A tryptophan on the last helix of the target is the landmark of this site, which also takes in a neighbouring strand and several loops. The target is a glycosyl transferase family 1 domain-containing protein from Candidatus Pelagibacter sp., and the binder is a 67-residue minibinder. All structures here are modeled, so read every effect on binding as a prediction.

Target: MLKALNKANHVISNSEFTKKLAMKNGLNEKKIKIIHPGCNYPIKIDNKNIDKAKDLFRNSFPKIITVARLDKRKSHQNILMTIKNLKPRFPNIKYISIGDGDEMQNLRNLKNELGLGNEVLLLNESTELLKVALLEQSDLFLMPSVIYKKSVEGFGISFIEAAAYGTGSIGGVAGGASDAIQDGVSGYLCDGGDLNSIYETIVKFYDNENYKLLGKNAFTFSKNFQWDKIVKKYIKLI

Starting binder: MSEKKKQEIYILNVDEDDGDLKVFGKASSLSKEELKENLKKLYEAAKKDPKVSEEIFKKYNLKFPIF

In silico complex, binder last:
Amino acid sequence: MLKALNKANHVISNSEFTKKLAMKNGLNEKKIKIIHPGCNYPIKIDNKNIDKAKDLFRNSFPKIITVARLDKRKSHQNILMTIKNLKPRFPNIKYISIGDGDEMQNLRNLKNELGLGNEVLLLNESTELLKVALLEQSDLFLMPSVIYKKSVEGFGISFIEAAAYGTGSIGGVAGGASDAIQDGVSGYLCDGGDLNSIYETIVKFYDNENYKLLGKNAFTFSKNFQWDKIVKKYIKLI
Amino acid sequence: MSEKKKQEIYILNVDEDDGDLKVFGKASSLSKEELKENLKKLYEAAKKDPKVSEEIFKKYNLKFPIF
Repeated sequence: MLKALNKANHVISNSEFTKKLAMKNGLNEKKIKIIHPGCNYPIKIDNKNIDKAKDLFRNSFPKIITVARLDKRKSHQNILMTIKNLKPRFPNIKYISIGDGDEMQNLRNLKNELGLGNEVLLLNESTELLKVALLEQSDLFLMPSVIYKKSVEGFGISFIEAAAYGTGSIGGVAGGASDAIQDGVSGYLCDGGDLNSIYETIVKFYDNENYKLLGKNAFTFSKNFQWDKIVKKYIKLI
Repeated sequence: MSEKKKQEIYILNVDEDDGDLKVFGKASSLSKEELKENLKKLYEAAKKDPKVSEEIFKKYNLKFPIF
């Protein structure tokens, strides 16, 4: 692999994390250019799906969402435990998870063990239009990924997808999320393995209506990831 | 000598399951001119519809795993 990469006309890394990994594997830094993944959103949402998303969130606050496969690195277990701990501070909190995977039954069991009722909604699937309507209606995209048995978050295009709808994010410090989240500007990075880190980061995200500014900044940042911008970078490189 | 020298382009990602470096895509079947032409078509498509899918990449014979 390294010999082929050294002979290539261009070597493109999809993130700073991947570039650093390539350098650790012996590839010359000057050989590597970063071009991020492109984002397919925003797309137009019909009023029916906007209304359904509003109904699912109702009059809740905070409105928190994750859209991801249900694997251990996404830390849904730590999210549920954190939602329980946030309830005294935020009695009208709502968390919606969209996705399926190996953790689904474990998460349903944990939800019950924690006594979480209507404040947590686990959806195993959604249509595309309802998904993006829920992103638009949410305040926070929460995916505090960890490294689990070498499993790691590569870039996290879902952070940019949420940002395209004006929703700021909290991601994990482990992996490539730092390319998709401008720490302190469009969201925050936290230690996804530390419940107190997740808790305090969510509190900071919402303090003094900060989530509104973070969401506005996320939307502006997401424009850099539109496919016409990304393809133009490929055109200039070749 | 051939004028149409094929471009070798590698796109790297991390394999999210094992944390190893992964070749996510390769473009080695197109000349520089063919690649530029196909990328220009993709650019114009992306301007009209910000949603770009794997089908559009296949239509223009681009093997970039960009999502």

The binder's first strand pairs with the target strand around His10 and Ile12, while its first helix lies along the target from Trp227 to Ile238. Each step modifies the parent, meaning the best design so far. Substituted residues belong to the binder, and the residues they touch belong to the target.

The first step is I9Y+D18Y+L39F. Ile9 rests on target His10 and Ile238, Asp18 grazes Lys150, and Leu39 sits against Val231, Tyr234 and Ile235. After these substitutions, the binder is predicted to bind more loosely. The tyrosines gain no partners, Phe39 loses Ile235, and binder Lys36 drops its hydrogen bond to Ile238. The rings may be too bulky here.

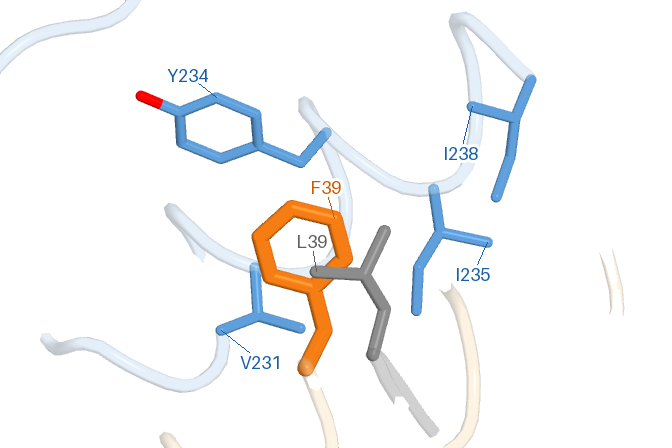
L39F beside target Val231, Tyr234, Ile235 and Ile238, with the old side chain gray, the new one orange and target residues blue. The close-ups each come from a single predicted structure, whose polar contacts are dashed; the description keeps to bonds found in a majority of the models.

N13S replaces a strand asparagine that hydrogen-bonds to target Asn14. The complex is expected to be tighter, and this becomes the parent. Ser13 only brushes Asn14 and Thr18, so the contacts don't explain the gain.

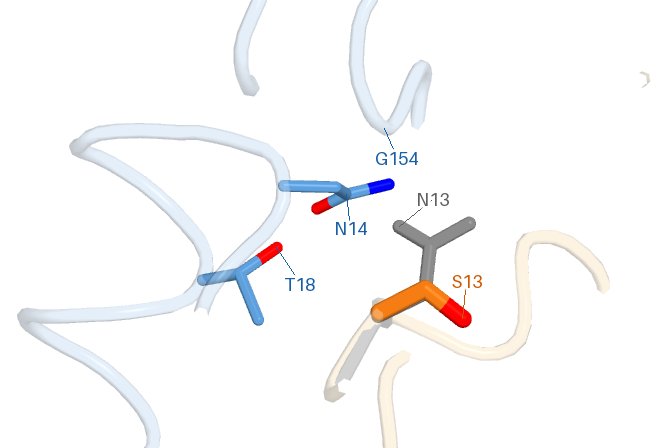
N13S with target Asn14, Thr18 and Gly154.

In I11T+K40E+F67N, Ile11 starts against target Tyr234, Lys40 grazes Ile235, and the terminal Phe67 lies on Asn14 and Pro37. The modeled change appears to enhance binding and is carried forward. Thr11 has little contact, Glu40 settles onto Ile235, and Asn67 shifts to Ile157. A small polar residue may suit that loop region, though the credit is shared.

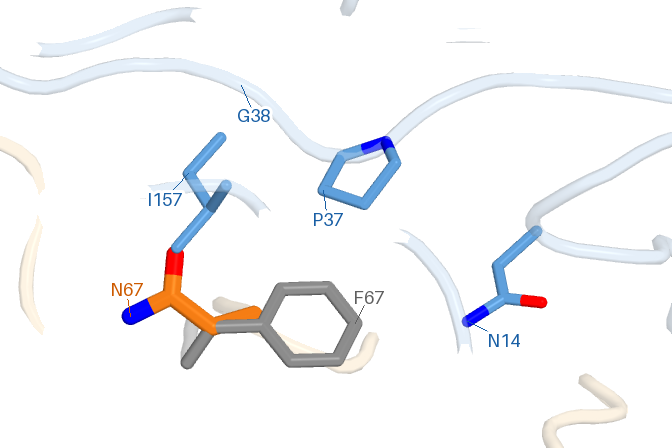
F67N with target Asn14, Pro37, Gly38 and Ile157.

Next is E8I+F57M+N67Y. Glu8 pairs through its backbone with target Asn9 and His10, Phe57 leans on Trp227, and Asn67 touches Ile157. Predicted affinity stays about where it was, so the parent stands. Ile8 and Met57 preserve the old contacts, which may explain the tolerance, while Tyr67 makes only glancing ones.

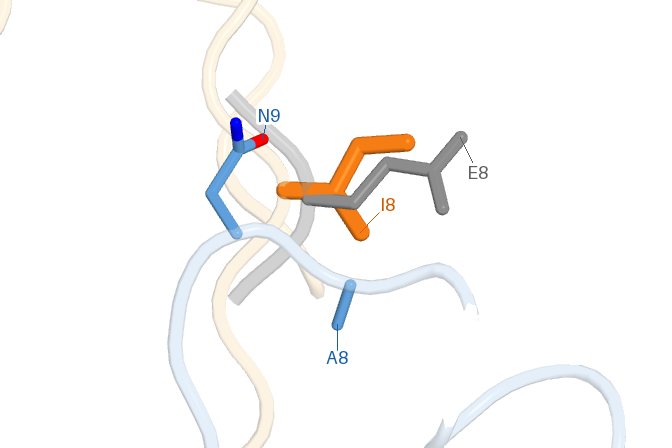
E8I with target Ala8 and Asn9.

K26L+K36R+I66D alters residues with little hold: Lys26 has no steady partner, Lys36 now skims target Ile235 and Ile238, and Ile66 skims Pro37 and Trp227. The result is predicted to be a better binder, and it becomes the parent. Leu26 covers Tyr234, Arg36 hydrogen-bonds to the backbone of Ile235 and Ile238, and Asp66 makes a backbone hydrogen bond with Asn14. Arginine plausibly suits the free carbonyls at a helix end.

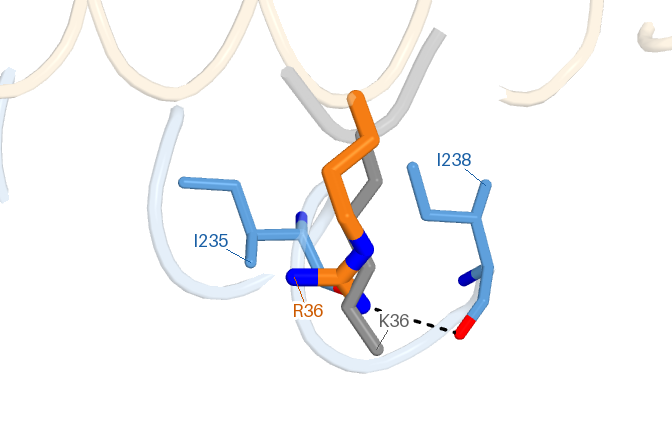
K36R with target Ile235 and Ile238.

Then comes Y43L+K51E+N67Y. Tyr43 lies on target Asp228, Lys232 and Ile235, Lys51 forms a salt bridge with Glu128, and Asn67 now hydrogen-bonds to Asn14 and the backbone of Gly156 and Ile157. Afterwards the binder is expected to bind more loosely. Leu43 keeps its partners, but Glu51 faces a like charge and Tyr67 loses the hydrogen bonds, making those two the likelier culprits.

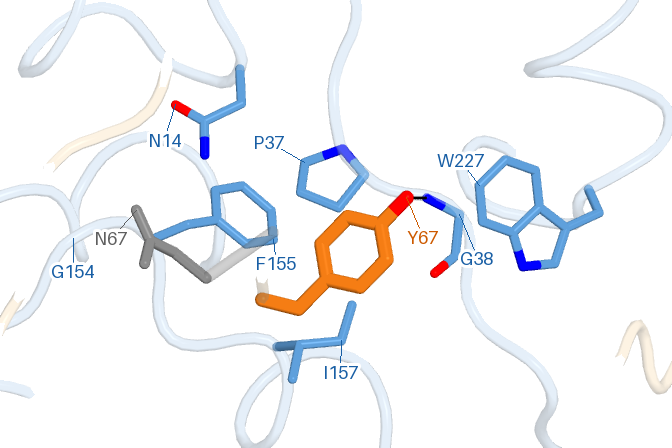
N67Y with target Asn14, Pro37, Gly154, Phe155 and Ile157.

R36E+Y43F+F57Y changes the arginine at the target's helix end, the tyrosine on Asp228, Lys232 and Ile235, and the phenylalanine on Trp227. The complex is predicted to be far looser than with the parent. Glu36 cannot donate hydrogen bonds to carbonyls, Phe43 shifts toward Trp227 and Val231, and Tyr57 hardly reaches Trp227. The fit along the whole helix seems disturbed.

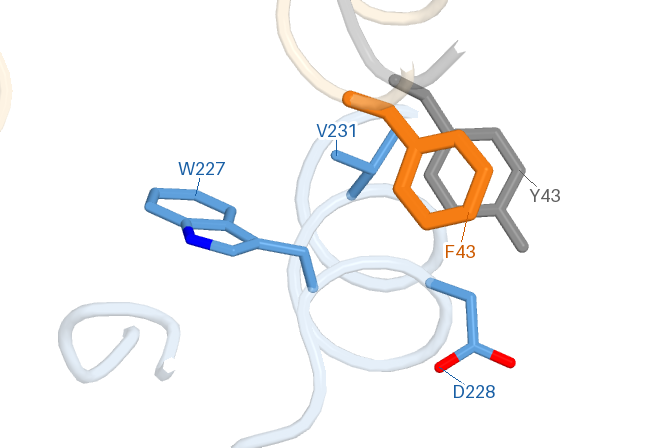
Y43F with target Trp227, Asp228 and Val231, the old binder laid onto the new pose.

In D20E+L35F+P50D, Asp20 grazes target Leu21, Leu35 rests on Ile238, and Pro50 lightly touches Trp227 and the loop around Asn40. In the model, this appears to impair binding severely. Phe35 still meets Ile238, the new acids make little contact, and binder Asp17 loses a salt bridge to target Arg69. Crowding or a floppier loop could be responsible.

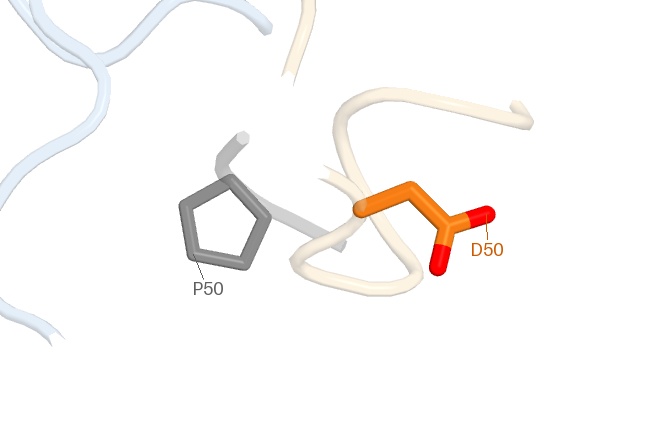
P50D, the old binder laid onto the new pose, with no target residue near enough to draw.

S13N restores asparagine where serine brushes target Asn14 and Thr18. Predicted affinity stays about where it was, and Ser13 is kept. Asn13 makes the same faint contacts without its original hydrogen bond, so serine's earlier advantage apparently depends on context.

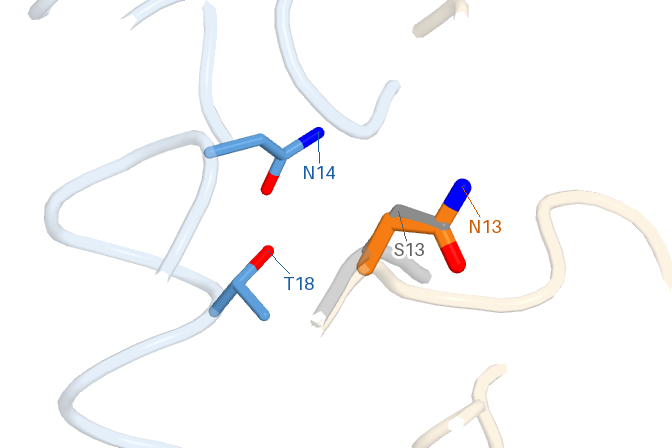
S13N with target Asn14 and Thr18.

Y10L+L35I+P65I replaces Tyr10 on target Leu5 and Ala8, Leu35 on Ile238, and Pro65 on Asn14. This is expected to be a poorer binder than the parent. Leu10 and Ile35 keep their partners, but Ile65 has none, and binder Glu8 loses its backbone bonds to Asn9. Proline may help hold the tail in place.

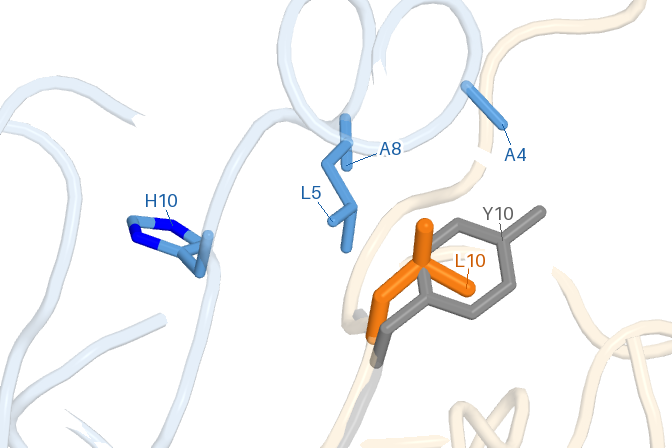
Y10L with target Ala4, Leu5, Ala8 and His10.

E8R changes only the glutamate that touches target Ala8 and pairs with Asn9 and His10. After it, the binder is predicted to bind much more loosely. Arg8 retains all those contacts, while binder Lys47 leaves Asp228 and binder Asn67 leaves Phe155. Nothing local explains so large a drop.

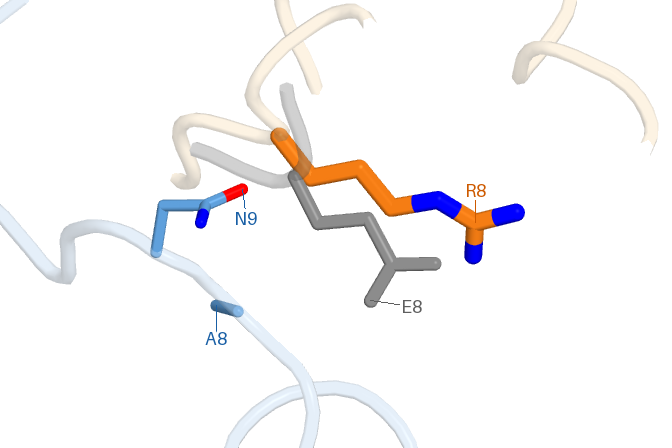
E8R with target Ala8 and Asn9.

In Q7S+Y10F+L21V+V52Q, Gln7 grazes target Asn9, His10 and Ile238, and Tyr10 covers Leu5 and Ala8. Binder Leu21 meets target Leu21 and Ala22, and Val52 holds Asn40 and Trp227. The modeled complex is likely no tighter or looser than the parent's, and the parent stays. Ser7 loses touch, but the others preserve their contacts, suggesting that the Tyr10 hydroxyl is dispensable.

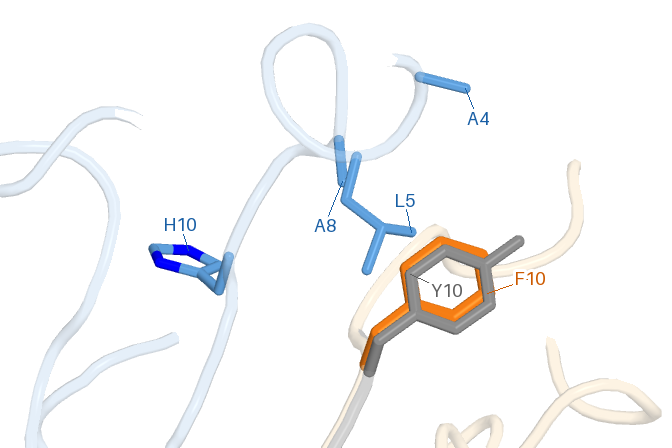
Y10F with target Ala4, Leu5, Ala8 and His10.

L26A+L35Q+A46R swaps the leucines on target Tyr234 and Ile238 and the alanine against Trp227 and Asp228. Modeled together, these appear to impair binding greatly. Ala26 makes no steady contact, Gln35 scarcely touches Ile238, and Arg46 loses Asp228 despite its opposite charge. Less nonpolar cover and a long side chain in a snug spot could both contribute.

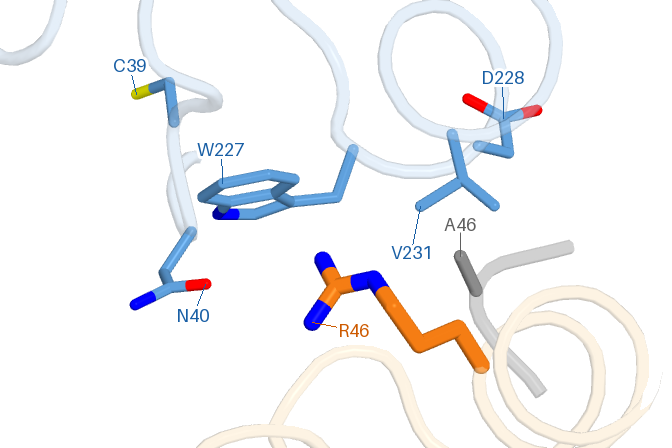
A46R with target Cys39, Asn40, Trp227, Asp228 and Val231.

Y10W+R36V+Y43W replaces the tyrosine on target Leu5 and Ala8, the arginine at Ile235 and Ile238, and the tyrosine by Asp228 and Lys232. Predicted affinity falls sharply. The model cannot place this binder reliably, so I can only guess that the tryptophans are too large or that the arginine's hydrogen bonds are missed.

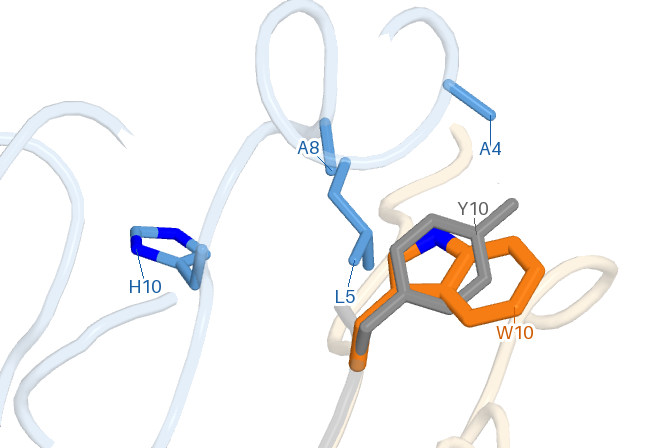
Y10W with target Ala4, Leu5, Ala8 and His10.

With I9V+D17E+L26V+L39I, the outgoing residues are Ile9 on target His10 and Ile12, Asp17 paired with Arg69, Leu26 on Tyr234, and Leu39 on Val231, Tyr234 and Ile235. The result is predicted to be a far poorer binder. Val9 loses Ile12, Val26 loses Tyr234, and Ile39 loses Val231, while Glu17 switches to Arg73 and approaches the like-charged Asp71. Reach and branching seem to matter even in conservative swaps.

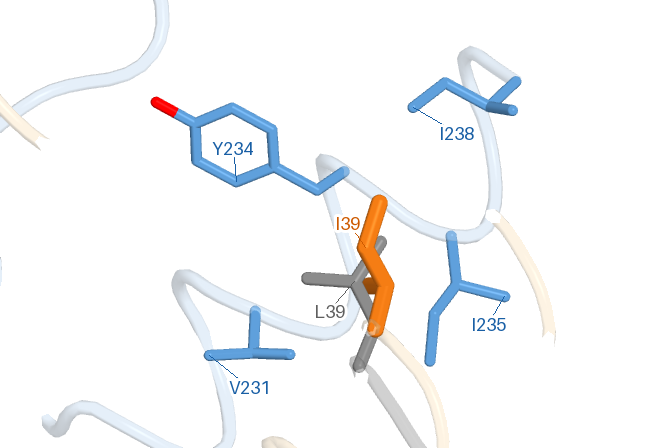
L39I with target Val231, Tyr234, Ile235 and Ile238.

In E8K+G25P+Y43L+F57K, Glu8 pairs with target Asn9 and His10, Gly25 has no steady partner, Tyr43 lies on Asp228, Lys232 and Ile235, and Phe57 leans on Trp227. After these substitutions, the binder is predicted to bind more tightly, and it becomes the parent. Contacts barely change, with Leu43 and Lys57 keeping the old partners. Pro25 might stiffen the binder, but nothing isolates it. Lys8 does suggest that positive charge alone is not what hurts E8R.

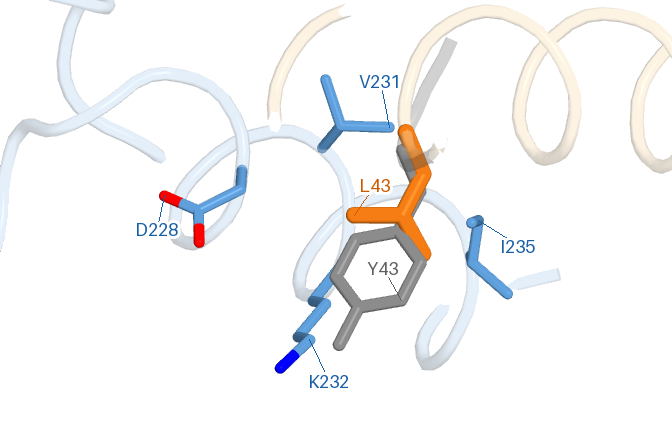
Y43L with target Asp228, Val231, Lys232 and Ile235.

K8I+R36K+V52A+N67Y changes Lys8 beside target Asn9 and His10, Arg36 at the helix end, Val52 on Asn40 and Trp227, and Asn67 at Asn14 and Ile157. The complex is expected to be looser than with the parent. Ile8 keeps the strand pairing, but Lys36 and Tyr67 lose their hydrogen bonds and Ala52 disengages, which together probably account for the decline.

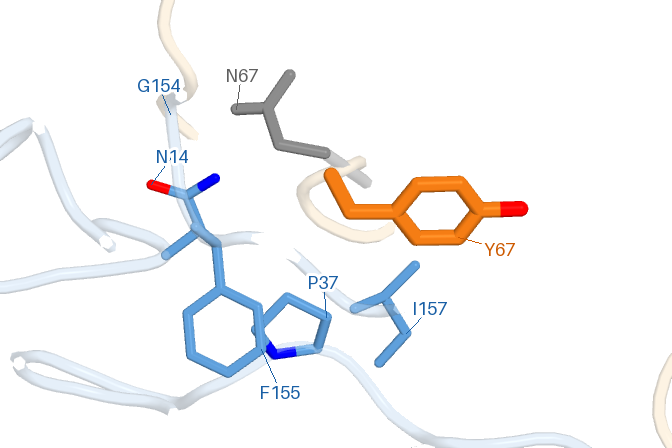
N67Y with target Asn14, Pro37, Gly154, Phe155 and Ile157.

In L21E+V23I+L35F+R36N, binder Leu21 starts on target Leu21 and Ala22, Val23 on Met1 and Leu5, and Leu35 and Arg36 on Ile238. The modeled change appears to impair binding severely, and no trustworthy pose emerges. Putting a charge against a nonpolar patch is one plausible cause among several.

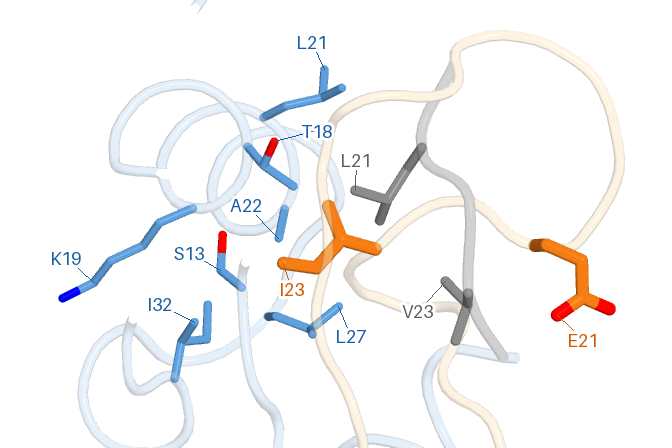
L21E+V23I with target Thr18, Leu21, Ala22 and Leu27, the variant laid onto the parent's pose.

The best design overall is the parent produced by E8K+G25P+Y43L+F57K, which also carries N13S, I11T+K40E+F67N and K26L+K36R+I66D. It is predicted to bind far better than the start, with a confidently modeled interface.

Final binder: MSEKKKQKIYTLSVDEDDGDLKVFPLASSLSKEELRENLEKLLEAAKKDPKVSEEIKKKYNLKFPDN

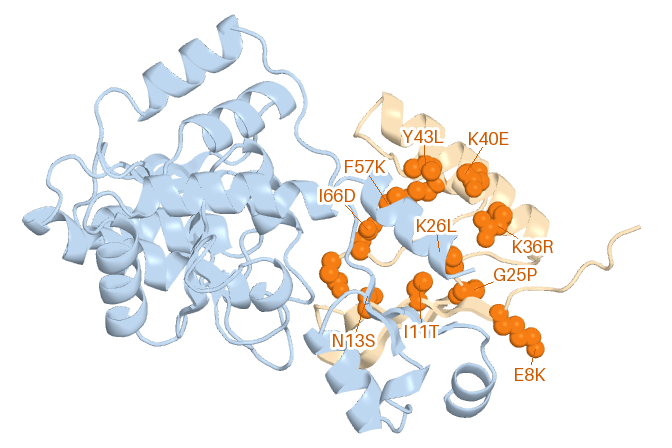
The final complex, with the target pale blue, the binder pale orange and side chains that differ from the start as orange spheres.

For this target, the predictions favor a strand at binder positions 8 to 12 that pairs with target residues Asn9 to Asn14, backed by nonpolar side chains at binder 10, 14, 21 and 23. Along the target's last helix, they favor leucine at binder 26, 35 and 39, a small residue at 46, and enough side chain at 52 to reach Trp227. Binder 43 and 57 need not be aromatic.

The favored polar anchors are binder Arg36 at the helix end, Asn67 at target Asn14 and Ile157, Lys51 facing Glu128, and Glu16 and Asp17 facing Arg73 and Arg69. The predictions argue against arginine at binder 8 and, less firmly because the substitutions come in groups, against acids at 21, 36 or 51, rings or beta-branching at 35 and 39, and tyrosine at 67 once asparagine has its hydrogen bonds there.